Mutating a nanobody against an insect trafficking protein

The target is trafficking protein particle complex subunit 2-like protein from Hemiptera, and the binder is a 113-residue nanobody. All structures and binding effects here are computed, and only experiments could confirm them.

Target sequence: MAVCIAVIGKENAPKYVACYEPEEELDFHYKVHMSLDIIQEKLQPEKRVEDLYLGLLYSTEEHRLYGYVTNTKIKFVVVFKSTSLPRENEIKAMMKNIHSAYIDVICNPFYIPGEMIKSKKFDKSAKSMLTRSSTKEN

Starting nanobody: DVQLVESGGGLVQPGGSLRLSCAASESIPSTTPAAWYRQGPGEQRELVAVIFSEDDRFYADSVKGRFTISRDNAKNMVYLLMSNLRPEDTAVYYCNRGPRAPWGQGTQVTVSS

A model of the two together, with the target as the first chain:
């Protein structure tokens, strides 16, 4: 079950954050930012990144954070509860869906790259992935 | 491992003020955020304040308007200025600098009438 989805710009500024539970928003925002150090380590020049999917970034007792980076250095971070972690192929599929939704944002001629994502279509897509990642039967 | 040491706690009356400090044993990049958590008796540790950059500071609703987080990157220090303290602010306060800095021992804040 995904509890938070974040899109982080190439200068490490958040461009979008959606959380399932509003009262946990600050804690998730902080955790997402802490994961940026791990992403930076994985992207160091001597460490060739062959896949856009970065896998597990770090974990706490309650949460697991997964990463994905585009070729333009936009980062996606998705937070899951440790007790409801999807299979890795499902996490990869979610990241690809976020990437596809993000492409739709940047293909809009009125969107200015580097700005906050204000798209209602993107917001709807991201929030639907929070619902769908909770999986109805597992 | 970066070691964190919290200080500045104590016993204060309601309405009083305290300034907590968090010292890190090593230099931490200015791009790394810092946070203060607290844990009351029999409670889970809760986030109270976070600083992402010099201009981006956020607070839990229970402390908004009363607490101020700040930091001095040259001194490797993070601060929490607490004003208008209430009995429900009684807790052990911990700073956090991410997964590579283990929790310190914390500093006790007790607000009693």
């Amino acid at each position: 079950m995904a509890v938070c989805i974040a899109v982080i710009g190439k200068e490490n500024a958040p461009k979008y954050v959606a959380c399932y539970e509003p009262e946990e928003e600050l804690d998730f925002h902080y955790k997402v930012h802490m994961s940026l150090d791990i992403i930076q380590e994985k992207l160091q020049p001597e460490k060739r990144v062959e896949d856009l999917y970065l896998g597990l970034l770090y974990s706490t007792e309650e949460h697991r954070l997964y990463g994905y980076v585009t070729n333009t250095k936009i980062k996606f971070v998705v937070v899951f509860k440790s007790t409801s972690l999807p299979r890795e192929n499902e996490i990869k599929a979610m990241m690809k869906n976020i990437h596809s939704a993000y492409i739709d944002v940047i293909c809009n001629p009125f969107y200015i790259p580097g700005e906050m994502i204000k798209s209602k279509k993107f917001d709807k897509s991201a929030k639907s992935m929070l619902t769908r990642s909770s999986t109805k039967e597992n | 491992d970066v070691q964190l040491v919290e200080s500045g706690g104590g016993l204060v009356q309601p309405g009083g003020s305290l300034r907590l400090s968090c010292a890190a044993s090593e230099s931490i990049p200015s791009t790394t955020p810092a946070a203060w958590y607290r844990q009351g008796p029999g409670e889970q540790r809760e986030l109270v304040a976070v600083i992402f950059s010099e201009d981006d500071r956020f607070y839990a609703d229970s402390v908004k308007g009363r607490f101020t987080i700040s930091r001095d990157n040259a001194k490797n220090m993070v601060y929490l200025l607490m004003s208008n303290l209430r009995p429900e602010d009684t807790a052990v306060y911990y700073c956090n600098r991410g997964p590579r800095a283990p929790w310190g021992q914390g500093t006790q804040v007790t607000v009693s009438s």

Residues are numbered sequentially along each chain, not by an antibody scheme. The starting design lies against a target helix, where Tyr30 meets the binder's Pro33, Ala35, Tyr37, Val50, Phe52 and Asn96. The binder's Leu47, Val50 and Phe58 cover target Leu26, its Tyr37 hydrogen-bonds to target Asp27, and its Arg100 forms a salt bridge with target Glu41. Each candidate carries mutations in the nanobody and is compared with the running best, initially this design.

Problem 1. A candidate changes phenylalanine 52 to valine and serine 53 to tyrosine in CDR2, and asparagine 96 to aspartate and proline 99 to tyrosine in CDR3. Phe52 touches target His29, Tyr30 and His33, while Ser53 has no steady partner. Asn96 hydrogen-bonds to target Tyr30, and Pro99 touches target Met34 and Tyr58. What is the combined effect?

Solution. Predicted affinity rises, and this becomes the running best. Val52 touches only target His33, while Tyr53 meets His33 and Asn12, hydrogen-bonding to the latter's backbone. Asp96 preserves the bonds to Tyr30. Tyr99 lies against target Met34, Asp37 and Ile38 and hydrogen-bonds to Asp37, which also gains a salt bridge from Arg100. The binder's Tyr37 loses its bond to Asp27. Broader coverage may explain the gain, but no single mutation can be credited.

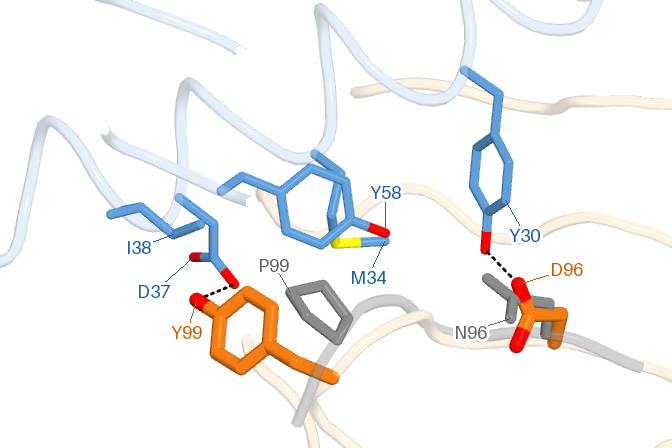
Proline 99 to tyrosine and asparagine 96 to aspartate beside target Tyr30, Met34, Asp37 and Ile38, with old side chains gray, new ones orange and target residues blue. The close-ups each come from a single predicted structure, whose polar contacts are dashed; a bond that most other predictions lack is treated as absent in the text.

Problem 2. Binder Asp96 rests against target Tyr30 and hydrogen-bonds to it. What follows from changing aspartate 96 to valine?

Solution. The mutation is predicted to be strongly deleterious and is dropped. No reliable binding arrangement emerges. Valine's side chain cannot hydrogen-bond as asparagine and aspartate do, which suggests that Tyr30 needs a polar partner here.

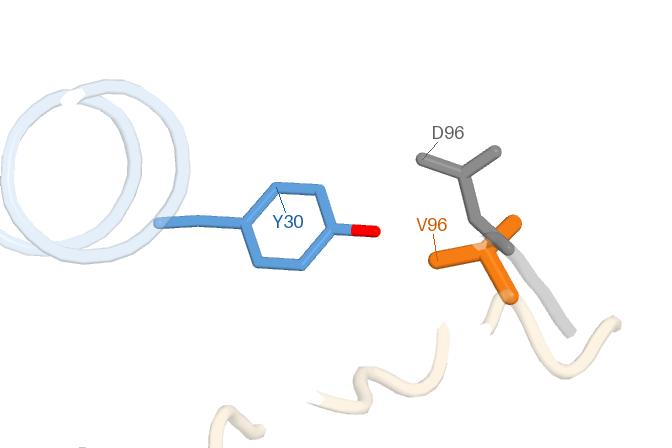
Aspartate 96 to valine, beside target Tyr30.

Problem 3. In CDR2, Asp56 has no lasting contact with the target. How does aspartate 56 to isoleucine fare?

Solution. It is computed to be favorable and joins the running best. Ile56 reaches Pro14 in a target loop, whose nonpolar ring probably suits a hydrocarbon side chain better than a charged one.

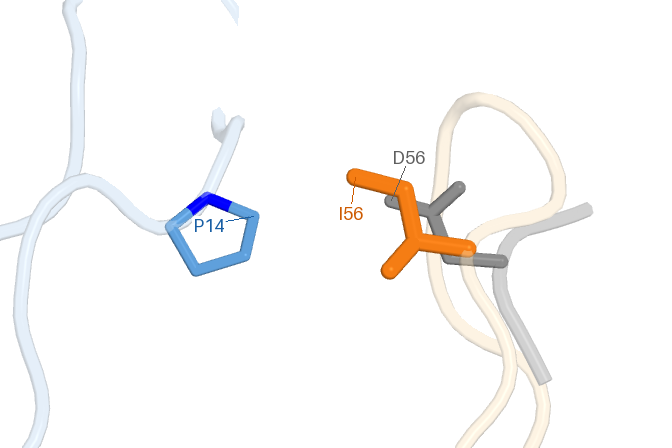
Aspartate 56 to isoleucine, beside target Pro14.

Problem 4. The neighboring Arg57 also lacks a steady target partner. What does arginine 57 to lysine do?

Solution. The swap is predicted to be neutral, so arginine stays. Lysine keeps the positive charge and likewise finds no partner, leaving little to change.

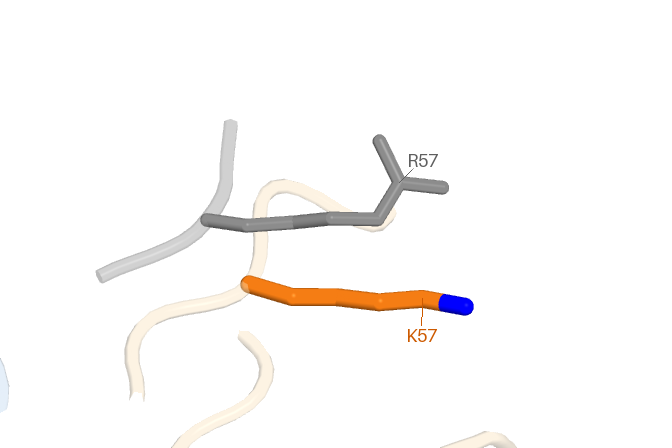
Arginine 57 to lysine, with no target residue close enough to draw.

Problem 5. Phe58 of CDR2 now leans on target His29. What happens on changing phenylalanine 58 to tryptophan?

Solution. Predicted affinity falls sharply, and phenylalanine is retained. The nanobody can no longer be placed with confidence. Tryptophan's fused rings may be too broad for the space beside the helix.

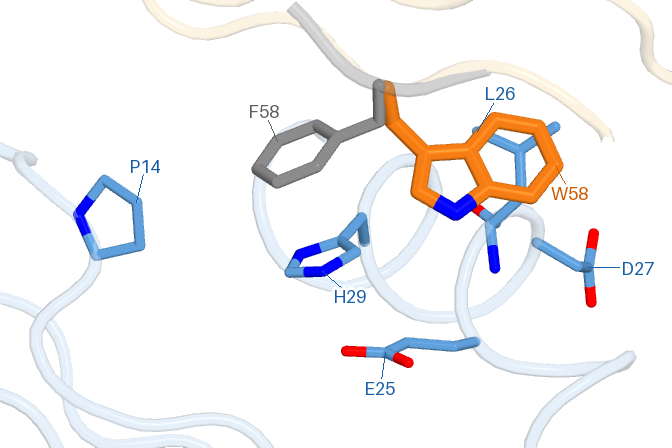
Phenylalanine 58 to tryptophan, laid onto the earlier design's pose near target Leu26, Asp27 and His29.

Problem 6. Binder Val52 sits against target His33. What is the effect of valine 52 to tryptophan?

Solution. It is predicted to impair binding severely and is discarded, with no dependable model of the complex. Crowding is plausible: phenylalanine fit here in the starting design, but tryptophan is larger, and the neighbor is now Tyr53 instead of serine.

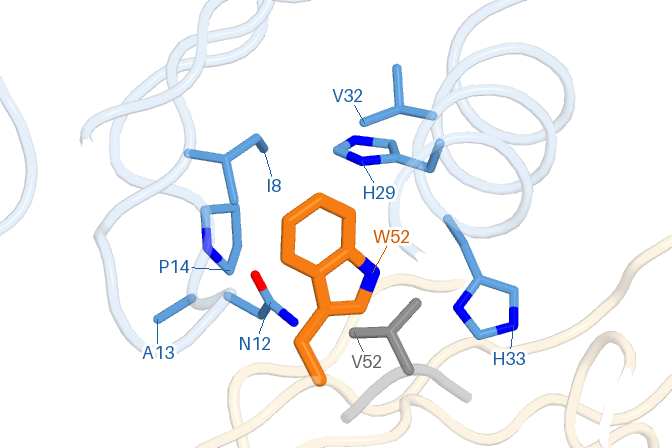
Valine 52 to tryptophan, among target Asn12, Pro14, His29 and His33.

Problem 7. Binder Tyr99 touches target Met34 and hydrogen-bonds to target Asp37. How does tyrosine 99 to aspartate compare?

Solution. The mutation is predicted to be harmless but brings no gain, so tyrosine remains. Asp99 gives up those contacts and only grazes target Tyr58. Elsewhere, binder Tyr53 picks up Ala13 and binder Thr32 loses Met34. Tyr99's contacts thus appear dispensable, despite looking substantial.

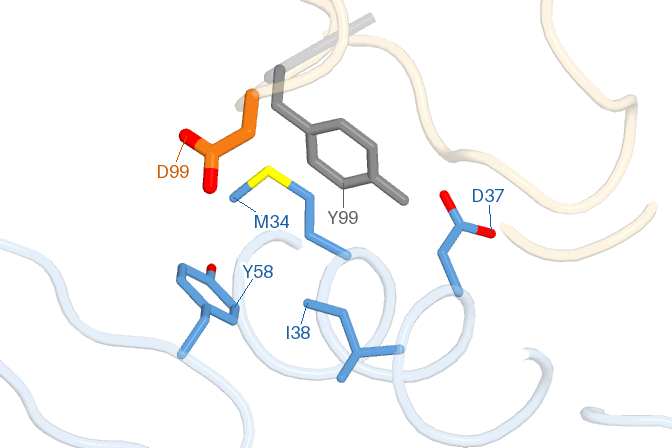
Tyrosine 99 to aspartate, near target Met34, Asp37, Ile38 and Tyr58.

Problem 8. Ala35 in CDR1 lies against target Tyr30. What comes of alanine 35 to isoleucine?

Solution. The change is computed to be highly unfavorable and is not kept. The binding geometry becomes uncertain. Alanine's methyl group already reaches Tyr30, so a bigger side chain probably takes space that the ring needs.

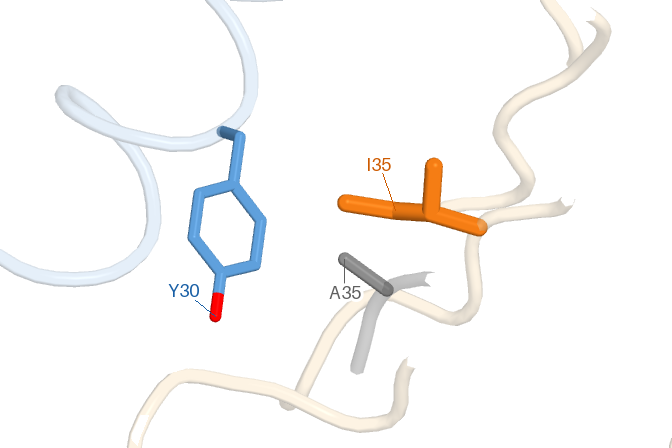
Alanine 35 to isoleucine, beside target Tyr30.

Problem 9. Binder Val52 still contacts target His33. How does valine 52 to proline turn out?

Solution. This is predicted to be very harmful, leaving no trustworthy placement, and valine stays. Size is an unlikely cause. Proline restricts the backbone and lacks an amide hydrogen, so it may distort the start of CDR2.

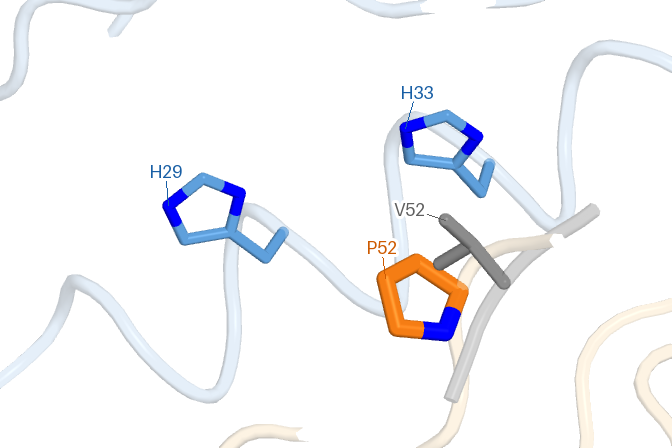
Valine 52 to proline, near target His29 and His33.

Problem 10. Pro33 in CDR1 nestles among target Tyr30, His33 and Met34. What does proline 33 to valine do?

Solution. The mutation is predicted to be helpful and is carried forward. Val33 keeps the same partners. Binder Tyr53 gains Ala13, while Thr32 loses Met34 and a hydrogen bond to Asp37, and Leu47 loses Asp27. These shifts do not clearly explain the gain, though a freer backbone may let CDR1 settle better.

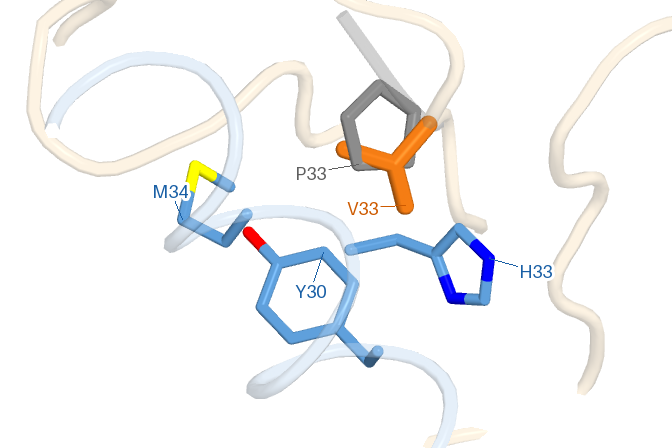
Proline 33 to valine, among target Tyr30, His33 and Met34.

Problem 11. With Val33 in place, binder Arg57 remains without a steady target contact. How does arginine 57 to lysine fare in this setting?

Solution. Predicted affinity holds level, and the running best stands. Lys57 again has no partner, consistent with a position outside the interface, although binder Tyr99 regains contact with target Met34.

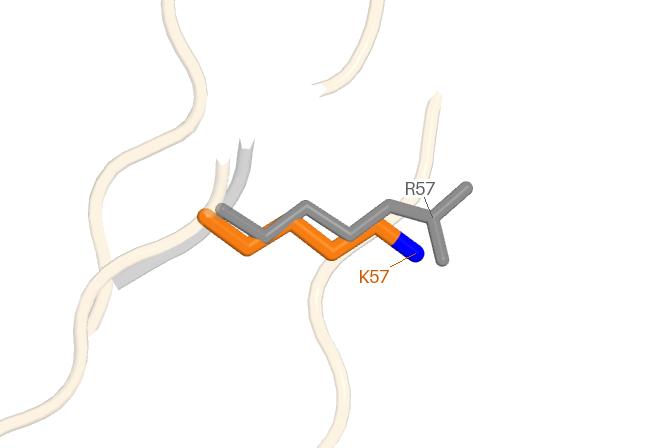
Arginine 57 to lysine, with no target residue within drawing range.

Problem 12. A candidate changes valine 52 to phenylalanine, tyrosine 53 to serine, isoleucine 56 to aspartate and aspartate 96 to asparagine, all starting residues. At present, Val52 touches target His33, Tyr53 spans the target loop from Glu11 to Pro14, Ile56 meets Pro14, and Asp96 hydrogen-bonds to Tyr30. What results?

Solution. The set is predicted to be strongly deleterious and is rejected, as no convincing complex forms in the model. Losing the hold of Tyr53 and Ile56 on the loop is a plausible cause, but the mutations cannot be separated. These same residues supported an interface in the starting design, so context seems to matter.

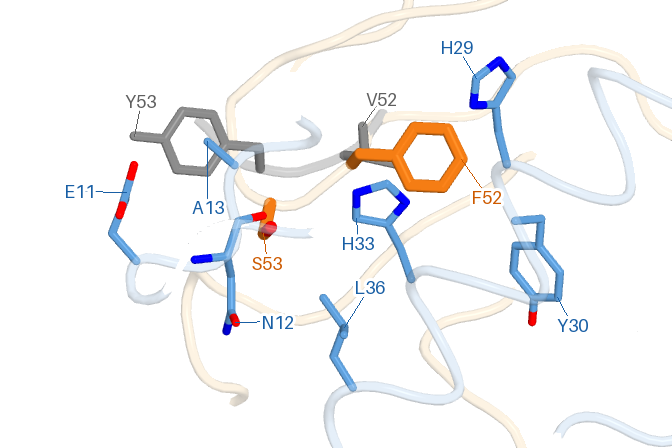
Tyrosine 53 to serine and valine 52 to phenylalanine, laid onto the earlier design's pose near target Asn12, Ala13, His29 and His33.

Problem 13. Ala101 in CDR3 makes no persistent target contact. What follows from alanine 101 to serine?

Solution. It is predicted to improve binding and enters the running best. Ser101 has no steady partner either. Binder Thr32 gains a hydrogen bond to the backbone of target His33, Tyr99 gains contact with Met34 and Asp37, and Tyr53 loses Glu11. The effect is presumably indirect, perhaps through the shape of CDR3.

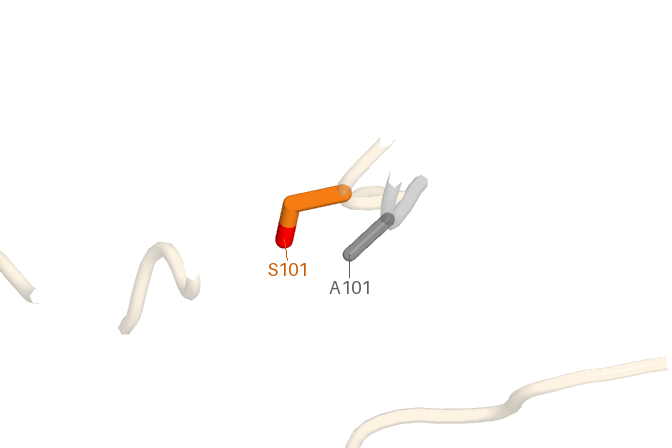
Alanine 101 to serine, with no target residue near enough to show.

Problem 14. Binder Ala35 continues to touch target Tyr30. What is the effect of alanine 35 to leucine?

Solution. Predicted affinity falls steeply, so alanine stays. The model finds no secure fit. Leucine branches farther from the backbone than isoleucine yet fares similarly, pointing to bulk as the problem.

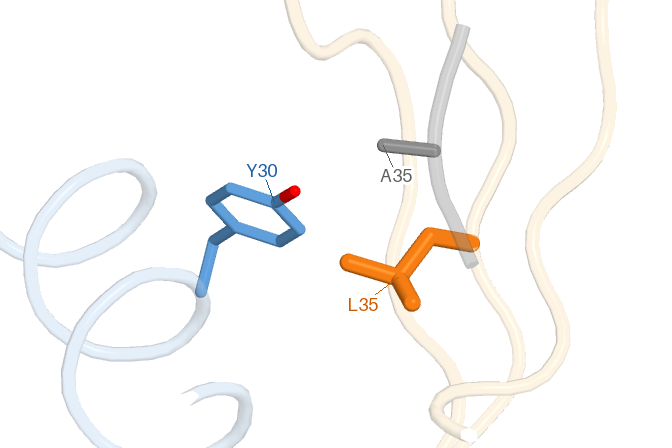
Alanine 35 to leucine, beside target Tyr30.

Problem 15. Binder Val52 keeps its contact with target His33. What happens with valine 52 to histidine?

Solution. The mutation is computed to be very unfavorable and is set aside, with the nanobody's position left unresolved. A polar ring may fit poorly between Tyr53 and the target's histidines. Alongside the tryptophan and proline results, this suggests that the current CDR2 prefers a compact, nonpolar residue with an ordinary backbone.

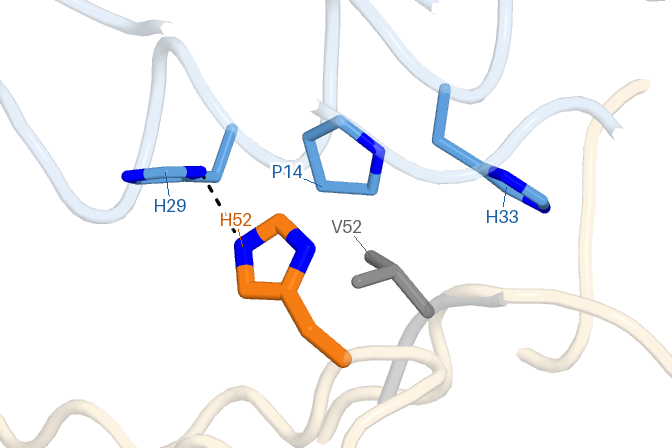
Valine 52 to histidine, near target Pro14, His29 and His33.

Problem 16. Binder Phe58 rests against target His29. How does phenylalanine 58 to tyrosine compare?

Solution. It is predicted to be neutral and is not adopted. The new ring still meets His29, while binder Tyr99 loses Met34. The site apparently accommodates an added hydroxyl more easily than tryptophan's second ring.

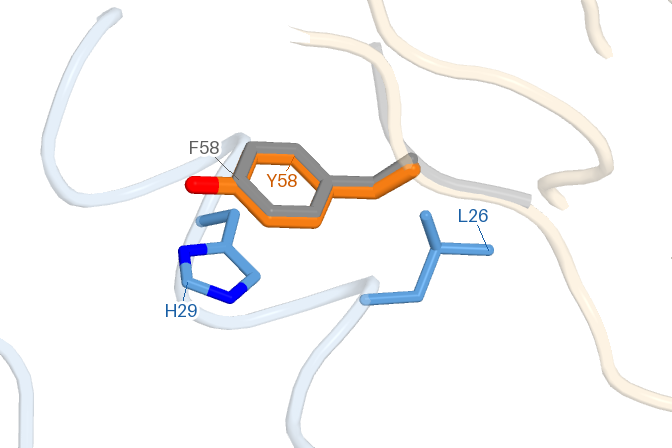
Phenylalanine 58 to tyrosine, near target Leu26 and His29.

Problem 17. Thr31 in CDR1 just brushes target Asp37. What does threonine 31 to leucine do?

Solution. The change is predicted to be harmless, without benefit, and threonine remains. Leu31 finds no steady partner, and binder Thr32 loses target Asn12. This position probably lies too near the rim to matter much.

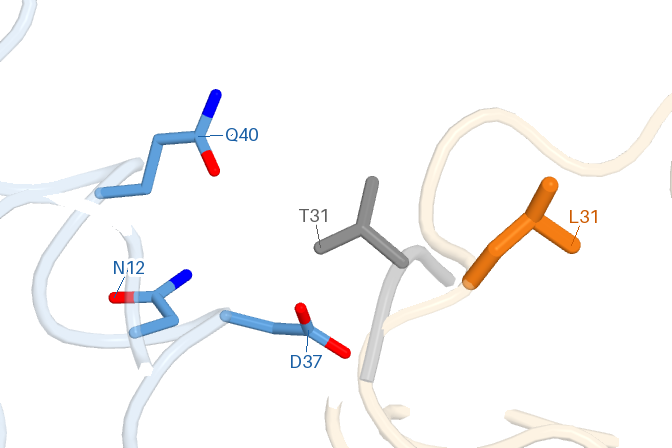
Threonine 31 to leucine, near target Asn12, Asp37 and Gln40.

The overall best is the candidate from Problem 13, carrying Val33, Val52, Tyr53, Ile56, Asp96, Tyr99 and Ser101. Its interface is modelled with confidence, and it is predicted to bind far better than the starting design.

Final nanobody: DVQLVESGGGLVQPGGSLRLSCAASESIPSTTVAAWYRQGPGEQRELVAVIVYEDIRFYADSVKGRFTISRDNAKNMVYLLMSNLRPEDTAVYYCDRGYRSPWGQGTQVTVSS

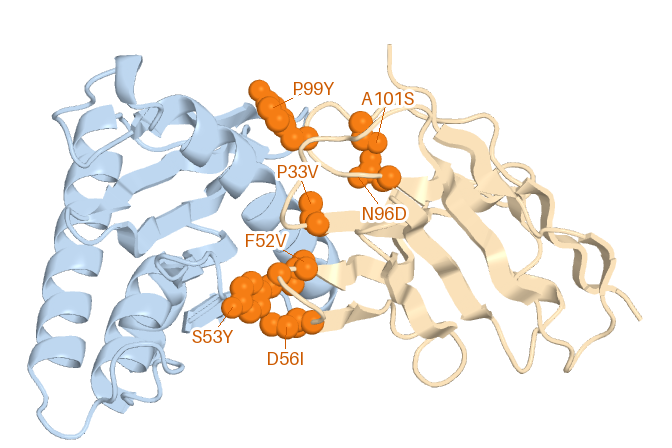
The whole final complex, with the target pale blue, the binder pale orange and side chains that differ from the start as orange spheres.

The predictions favor a binder that fits closely around target Tyr30, with a small alanine at binder position 35, a hydrogen-bonding residue such as aspartate at 96, and valine at 33. Binder Leu47 and Val50 extend this nonpolar surface over target Leu26. Farther along the helix, the favored arrangement sets Val52 against His33 and phenylalanine or tyrosine at 58 against His29, while Tyr53 and a nonpolar Ile56 cover the target loop from Asn12 to Pro14.

Binder Arg100 pairs with target Glu41 and Thr32 bonds to the backbone of His33, though neither is tested alone. Serine is favored at 101 despite lacking a direct contact, and positions 31, 57 and 99 tolerate the substitutions tried. The predictions argue against bulk at 35, valine at 96, tryptophan at 58, tryptophan, histidine or proline at 52, and reverting 52, 53, 56 and 96 together.